Biochemist: Exposed leucine, isoleucine and methionine side chains, mixed with polar and charged groups: a binder here has to cover the greasy parts without stranding the polar ones. The target is an NADH:ubiquinone oxidoreductase 30kDa subunit domain-containing protein from Eubacteriales, and we start from a 94-residue minibinder.

The target sequence: MEPINEIIPIEMDQFLSTVIQFKMDKMRLVQICASRLPAQYELSYCFARELDMWTLRLVVDEDTPVPSITQMYPCAFLQENETAELFGVKIQNIEHDYNSRLYRIDRETPFKEKG

The starting binder: GLSKEEKAAIKIYRELKEKYPTSEELKEALREGNNSVFNALMEISKVIVSKNRPGIDVDDPKNESIHAAALLKVLDLYDEGEDDEEFLELLKSQ

The two are predicted to dock like this:
Amino acid sequence: MEPINEIIPIEMDQFLSTVIQFKMDKMRLVQICASRLPAQYELSYCFARELDMWTLRLVVDEDTPVPSITQMYPCAFLQENETAELFGVKIQNIEHDYNSRLYRIDRETPFKEKG
Amino acid sequence: GLSKEEKAAIKIYRELKEKYPTSEELKEALREGNNSVFNALMEISKVIVSKNRPGIDVDDPKNESIHAAALLKVLDLYDEGEDDEEFLELLKSQ
């Protein structure tokens, strides 16, 4: 039987409930990808279990906030921060917001080397 | 004493246990897209978050992902212990 590799388009009102289902089914997060569309973002969350893969595909308007999944998948923090920085998508409640932590400095200057 | 919100959460949890005696049955309802079950678990989760993270405005939609994480903890303990003992411990102030 060949491994599953499926793209699942979802709406925002089903996003967190679907991620909850994946977490309760012990799926691991593989990657988060983003694409710019006209006035929108396409976000793809790729999950896996054994050899099977499922990609949740969420299309949002460019000013629509997207909830972070780092509370359920802490490993997402780097990719969510990078996605927000690169595309400008608003990802809310990133658990390990690297802007604060990467700044191992005072609150005024990001990416300074001094401690 | 338990707060009004804690008493409501306990009632919801007990109603879920009556209809879905095991976590497998509850999870299957979630997989089927049962919004009533999802909303019930999210309401319980808001109470848990308010107790454990008192600075969080549980009614702010941007905090929904925090409640989702608490929901997963409720699922993890659903089959544990006798009756609702483990759930009651989760609700009590630390």

Structural biologist: The structures and the effects on binding all come from computation, not experiment. The binder's second, third and fourth helices meet a helical stretch of the target from Leu16 to Asp25, along with target loops bearing Gln71, Met72, Gln92, Asn93 and Glu95. Each step mutates the binder's running best, initially the starting design, and is compared with it.

Biochemist: The first step is Arg53Gln + Ile66Leu + Leu71Tyr. Arg53 grazes target Gln71 and Glu95, Ile66 rests on target Gln71, and Leu71 on target Ile20. Would this hurt how the binder sticks?

Structural biologist: Yes, it's predicted to hurt badly, leaving no reliable bound arrangement. Tyrosine may be too bulky against target Ile20, but any of the three could be responsible.

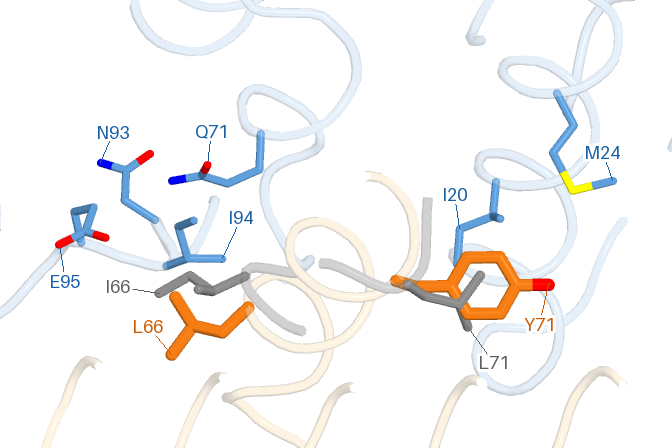
Ile66Leu and Leu71Tyr near target Ile20, Met24 and Gln71, with old side chains gray, new ones orange and target residues blue. Only one of the repeated predictions is pictured each time, with dashes for its possible hydrogen bonds; some don't hold up in repeat predictions, and the text doesn't count them.

Biochemist: Lys27 and Leu75 lie against target Met24. Lys62 touches target Gln92, and its backbone hydrogen-bonds to target Asn93. Lys27Phe + Lys62Arg + Leu75Met would impair recognition. True?

Structural biologist: True, predicted recognition is severely impaired. The complex is too uncertain to show new contacts, though reshaping two neighbours of target Met24 might spoil the fit.

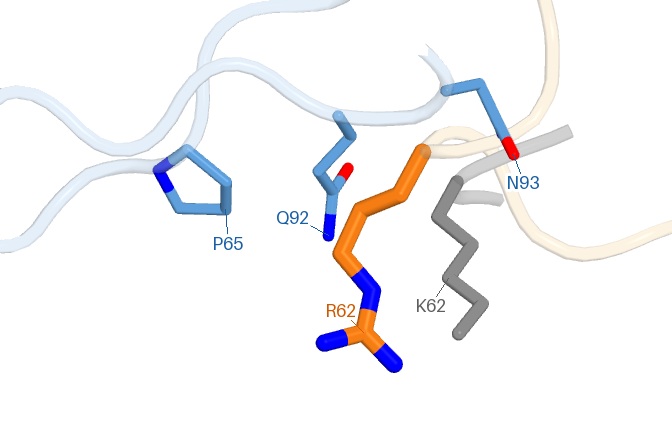
Lys62Arg, laid onto the earlier pose, near target Gln92 and Asn93.

Biochemist: Does Lys27Tyr + Arg31Asn + Glu64Tyr disrupt association? Lys27 and Arg31 touch target Met24, Arg31 forms a salt bridge with target Asp25, and Glu64 leans on target Leu16.

Structural biologist: Yes, modelled association is heavily disrupted, with no dependable placement. Short, neutral asparagine cannot make that salt bridge, although the tyrosines may contribute too.

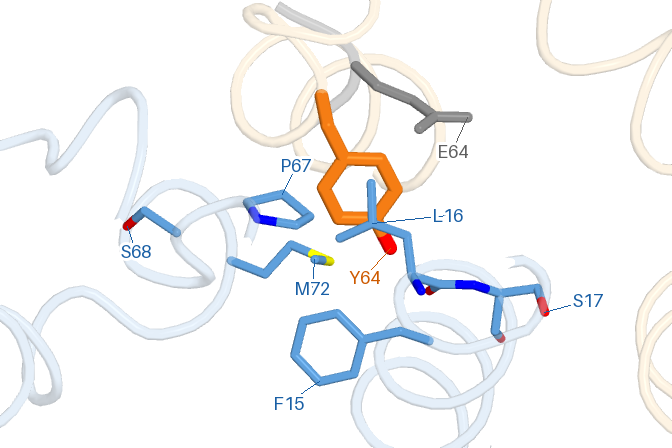
Glu64Tyr, superimposed on the earlier pose, near target Leu16, Ser17 and Pro67.

Biochemist: Ala69, in the fourth helix, sits against target Gln71. Would Ala69Ser be a gain or a loss for binding?

Structural biologist: A large predicted loss, and the binder no longer docks convincingly. Only a hydroxyl is added, so I infer that the spot has little room, or cannot repay the cost of stripping water from a polar group.

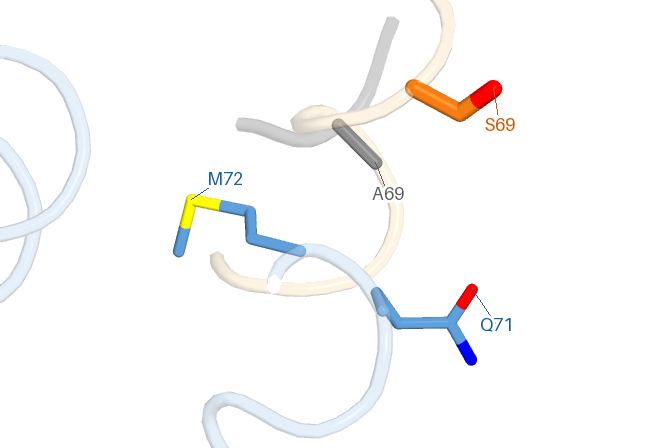
Ala69Ser, laid onto the earlier pose, beside target Gln71 and Met72.

Biochemist: Could Arg31Ile cost the binder some grip? This is the second-helix arginine that touches target Met24 and pairs with target Asp25.

Structural biologist: Yes, the predicted grip loosens drastically, and no trustworthy complex emerges. Isoleucine offers hydrocarbon to the methionine but nothing to the carboxylate, which suggests that arginine's reach and charge matter.

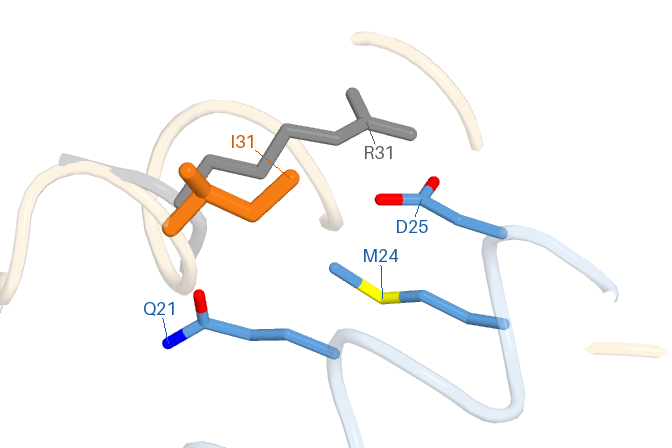
Arg31Ile, placed in the earlier pose, near target Gln21, Met24 and Asp25.

Biochemist: Would Lys27Arg + Glu64Arg + Leu75His hurt binding? Lys27 and Leu75 flank target Met24, while Glu64 contacts target Leu16.

Structural biologist: Yes, it's expected to hurt greatly, and the binder's position becomes uncertain. Polar histidine may cover methionine poorly, but its effect cannot be separated from those of the arginines.

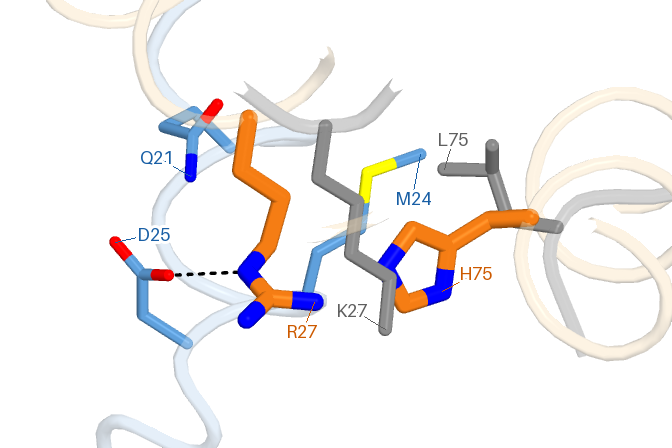
Lys27Arg and Leu75His near target Gln21, Met24 and Asp25.

Biochemist: Asn63 hydrogen-bonds to target Asn93, Ser65 touches target Leu16, and Ala69 meets target Gln71. Asn63Asp + Ser65Asp + Ala69Ile would impair recognition. True?

Structural biologist: True, and sharply so in the prediction, which finds no credible docking. Isoleucine may crowd the spot where serine already fares poorly, and a carboxylate beside target Leu16 could be costly to bury.

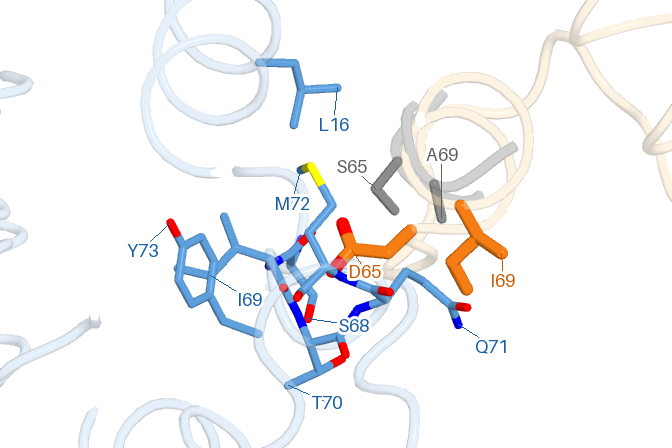
Ser65Asp and Ala69Ile, laid onto the earlier pose, near target Leu16, Gln71 and Met72.

Biochemist: Does Lys27Glu + Leu30Lys + Arg53Tyr disrupt association? Lys27 and Leu30 contact target Met24, Leu30's backbone hydrogen-bonds to target Gln21, and Arg53 brushes target Gln71 and Glu95.

Structural biologist: Yes, computed association suffers greatly, with no settled arrangement to inspect. Possibly glutamate is unwelcome near target Asp25, or lysine is a poor substitute for leucine against the methionine.

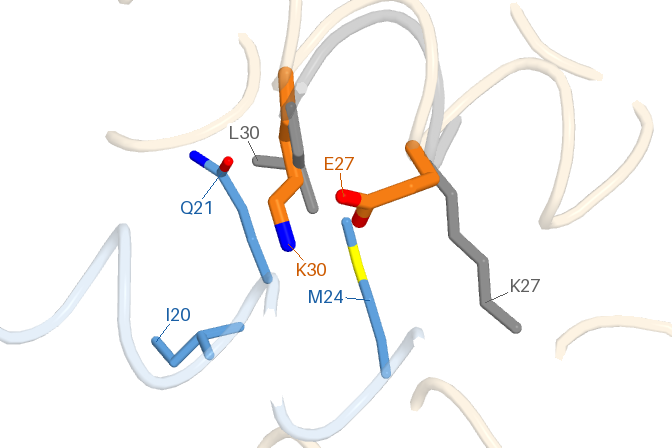
Leu30Lys and Lys27Glu, superimposed on the earlier pose, near target Ile20, Gln21 and Met24.

Biochemist: Would Leu30Arg + Phe38Ile + Lys62Tyr be a gain or a loss? Leu30 meets target Gln21 and Met24, Phe38 covers target Ser17 and Ile20, and Lys62 reaches target Gln92 and Asn93.

Structural biologist: A heavy predicted loss, again without a reliable complex. Charging position 30 and shrinking position 38 could both weaken the hydrophobic cover over the target helix, though neither is tested alone.

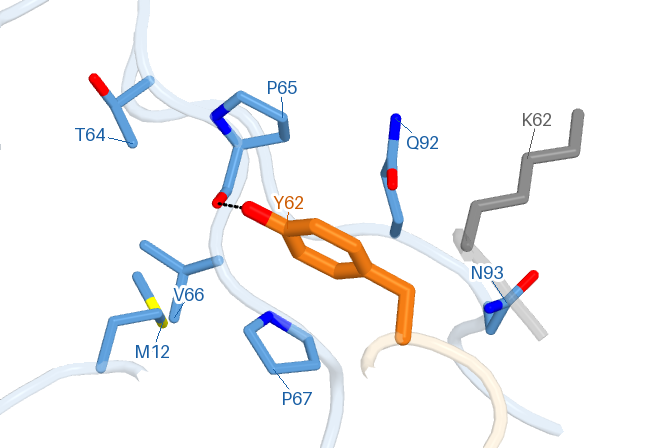
Lys62Tyr near target Pro65, Gln92 and Asn93.

Biochemist: Could Ala69Gly cost some grip? It removes the methyl group that rests on target Gln71.

Structural biologist: No, the predicted grip tightens, and this becomes the running best. Gly69 only skims target Gln71, and binder Leu72 loses contact with target Ile20, so these contacts don't explain the gain. Glycine usually destabilizes a helix, but given the serine result, I suspect that less bulk here lets the partners settle together better.

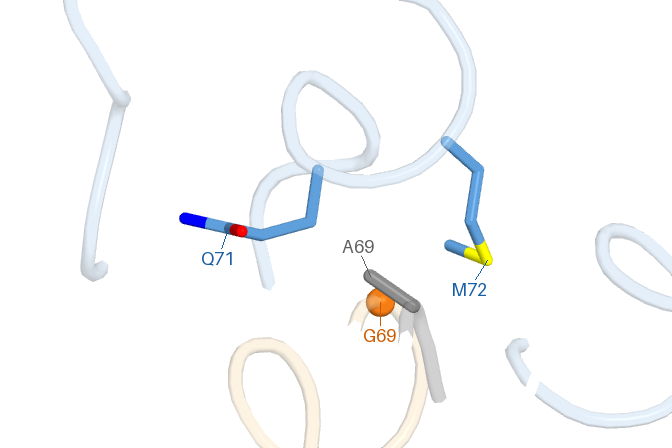
Ala69Gly beside target Gln71 and Met72.

Biochemist: With Gly69 in place, Arg53 forms a salt bridge with target Glu95. Lys62's backbone still bonds to target Asn93, and Leu75 touches target Met24. Would Arg53Lys + Lys62Arg + Leu75His hurt?

Structural biologist: Yes, it's predicted to hurt severely, and the docking becomes unreliable. Lysine keeps the charge but lacks arginine's broad hydrogen-bonding head. However, the other two mutations also appear in earlier losses, so the cause stays open.

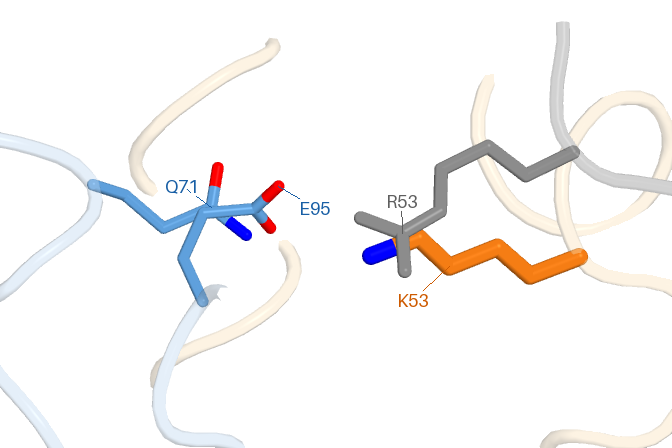
Arg53Lys near target Gln71 and Glu95.

Biochemist: Glu18, in the binder's first helix, has no persistent contact with the target. Glu18Lys would impair recognition. True?

Structural biologist: Not true; predicted recognition stays about steady. Lysine makes no lasting contact either, so the charge reversal is probably too remote to matter. The mutation is not kept.

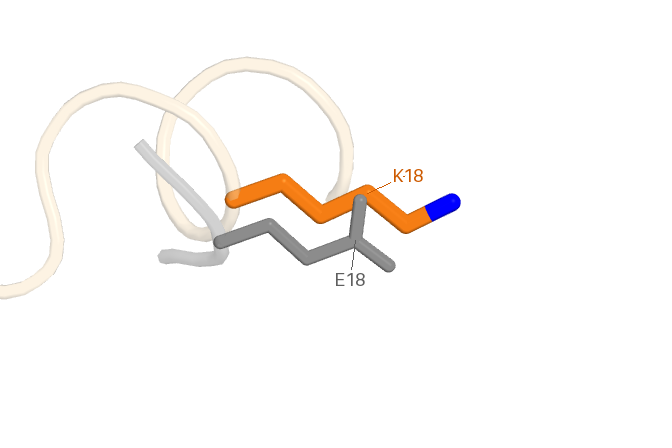
Glu18Lys, with no target residue close enough to draw.

Biochemist: Does Ser65His disrupt association? Ser65 sits early in the fourth helix, against target Leu16.

Structural biologist: Yes, modelled association is strongly disrupted. Histidine keeps the contact with target Leu16, reaches target Gln92 and Asn93, and hydrogen-bonds to the latter. But binder Asn63 loses its own bond to that asparagine. The ring seems to displace a better interaction, so touching more of the target need not help.

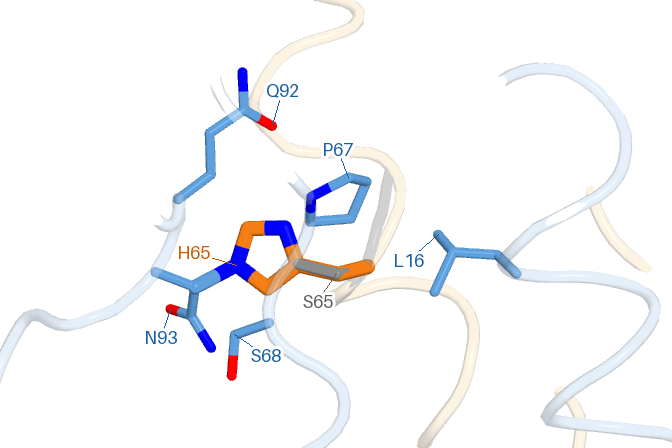
Ser65His among target Leu16, Gln92 and Asn93.

Biochemist: In the running best, Leu30 lies on target Met24. Would Leu30Trp be a gain or a loss?

Structural biologist: A predicted loss, though a milder one. Tryptophan contacts target Ser17, Ile20 and Gln21 instead of Met24, and binder Ser65 comes away from target Leu16. The large ring probably cannot fit where leucine does and nudges the interface out of register.

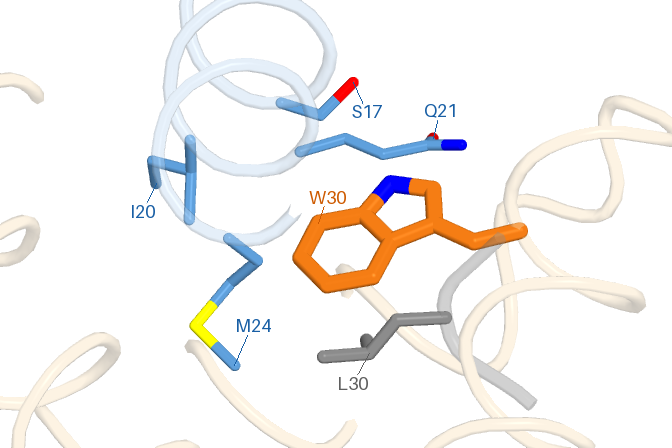
Leu30Trp near target Ser17, Ile20, Gln21 and Met24.

Biochemist: Could Phe38Trp + Glu64Ala + Gly81Ala cost some grip? Phe38, in the third helix, now rests on target Ser17, Glu64 touches target Leu16, and Gly81 sits in a loop with no regular target contact.

Structural biologist: No, the computed grip tightens, and all three carry forward. Trp38 spans target Leu16, Ser17 and Ile20, and binder Leu72 regains target Ile20. Ala64 just grazes target Leu16, while Ala81 stays clear. A broader ring over the greasy patch is a plausible reason, but so is removing a carboxylate beside it.

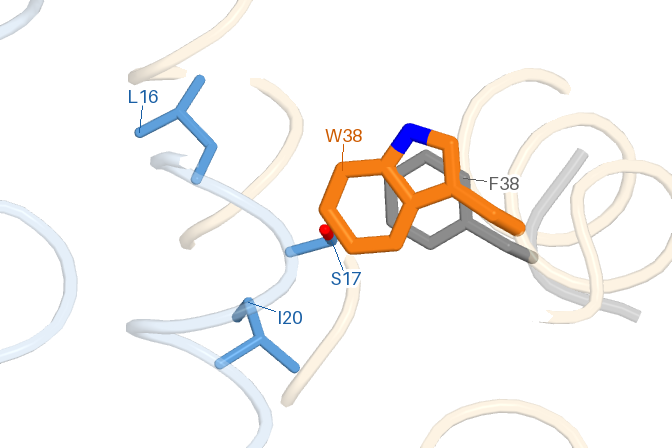
Phe38Trp against target Leu16, Ser17 and Ile20.

Biochemist: Would Leu26Val hurt? Leu26 belongs to the second helix but makes no sustained contact with the target.

Structural biologist: No, likely no real effect. Valine also stays off the target, and the helix presumably tolerates the smaller side chain. The running best keeps leucine.

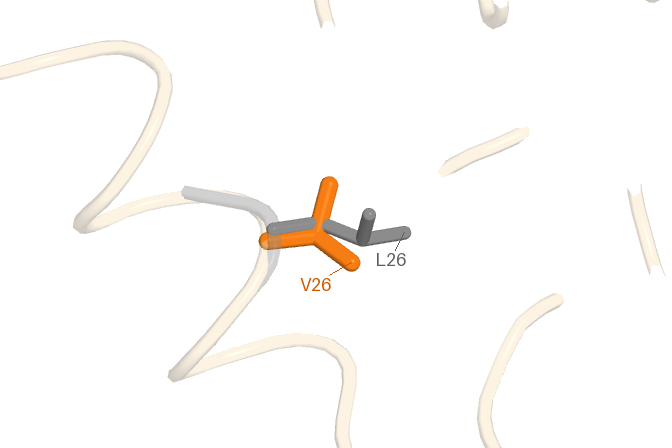
Leu26Val, with no target residue near enough to show.

Biochemist: Asn63 bonds to target Asn93, Leu71 touches target Ile20, and Leu72 lies against target Ile20, Lys23 and Met72. Asn63Asp + Leu71Val + Leu72Ile would impair recognition. True?

Structural biologist: True, predicted recognition falls steeply. Asp63 keeps the hydrogen bond and Val71 still meets target Ile20, while Ile72 trades target Lys23 for Met24. Elsewhere, Arg31 picks up target Gln21, Ala68 moves from target Ile20 to Leu16, Leu30 loses target Met24, and Ser65 loses target Leu16. Side chains that branch close to the backbone may reseat the helix unfavorably, though the new charge could also contribute.

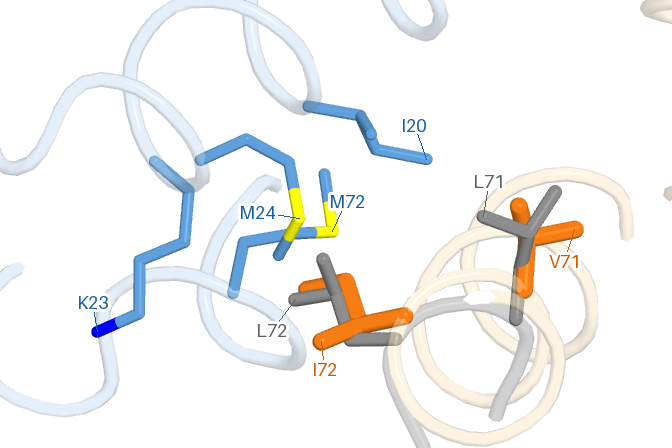
Leu72Ile and Leu71Val near target Ile20, Lys23, Met24 and Met72.

Biochemist: Does Glu32Lys + Ile56Phe + Lys62Thr disrupt association? Glu32 and Ile56 have no stable target contacts, and Lys62, in a loop, hydrogen-bonds through its backbone to target Asn93.

Structural biologist: No, predicted association is promoted, giving a new running best. Lys32 and Phe56 remain off the target, Thr62 only brushes target Gln92 and Asn93, and binder Ile66 gains contact with target Gln71. The loop may settle more comfortably, but the contacts don't single out a cause.

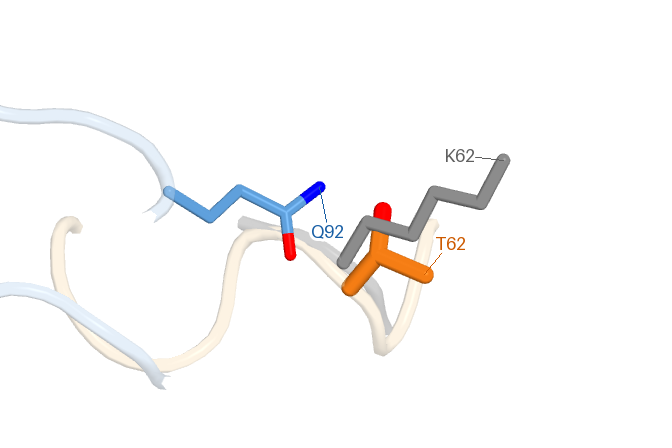
Lys62Thr near target Gln92.

Biochemist: Lys27 and Leu30 rest on target Met24, and Arg53 pairs with target Glu95. Would Lys27His + Leu30Thr + Arg53Tyr be a gain or a loss?

Structural biologist: A large predicted loss, and the binder shifts. His27 touches target Gln21 and Met24 and hydrogen-bonds to target Asp25, while Thr30 bonds to target Gln21. Tyr53 holds no lasting contact, Trp38 and Ser65 leave target Leu16, and Asn63 releases target Asn93. The new hydrogen bonds apparently cannot repay the lost salt bridge and packing.

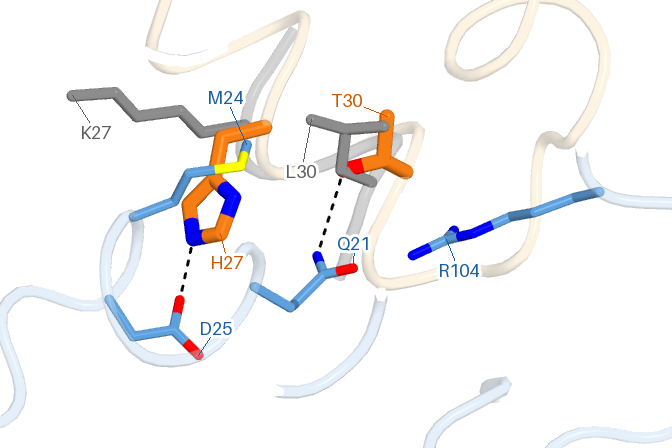
Lys27His and Leu30Thr near target Gln21, Met24 and Asp25, with the old binder laid onto the new pose.

Biochemist: Which design comes out best overall?

Structural biologist: The one carrying Glu32Lys + Phe38Trp + Ile56Phe + Lys62Thr + Glu64Ala + Ala69Gly + Gly81Ala. It is predicted to bind far better than the start, with a confidently modelled interface.

Its sequence: GLSKEEKAAIKIYRELKEKYPTSEELKEALRKGNNSVWNALMEISKVIVSKNRPGFDVDDPTNASIHAGALLKVLDLYDEAEDDEEFLELLKSQ

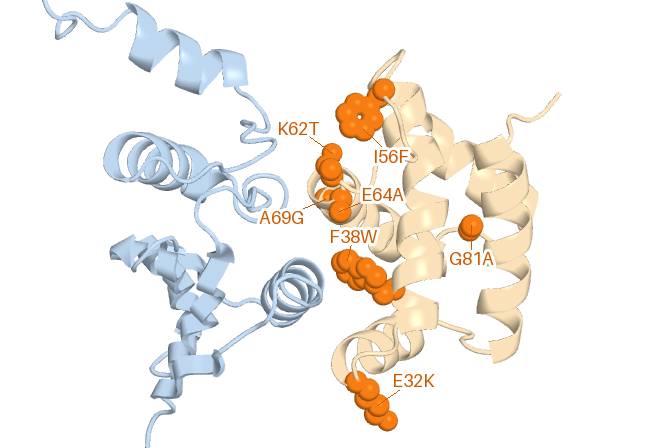
The whole final complex, with the target pale blue, the binder pale orange and side chains that differ from the start as orange spheres.

Biochemist: So what does this target want from a binder?

Structural biologist: The predictions favor closely fitted hydrophobic cover over its helix. Trp38 spreads across target Leu16, Ser17 and Ile20. Ala68, Leu71 and Leu72 gather around target Ile20, with Ala68 and Leu72 also meeting target Met72. Leu30, Leu75 and Lys27 lie against target Met24.

Around that patch, they favor Arg31 paired with target Asp25, Arg53 with target Glu95, and Asn63 bonded to target Asn93, with Ile66 against target Gln71 and Asn93. Small residues suit the fourth helix at positions 65 and 69, serine and glycine respectively. Alanine at 64 and threonine at 62 are also compatible, although they, like Trp38, arrive only with other mutations.

The clearest things to avoid, each predicted to cost binding on its own, are isoleucine in place of Arg31, serine at 69, histidine at 65 and tryptophan at 30. Combined changes also caution against putting polar groups in place of the leucines around target Met24, or valine and isoleucine at 71 and 72. In these models, an extra contact is worth little when it displaces the existing fit.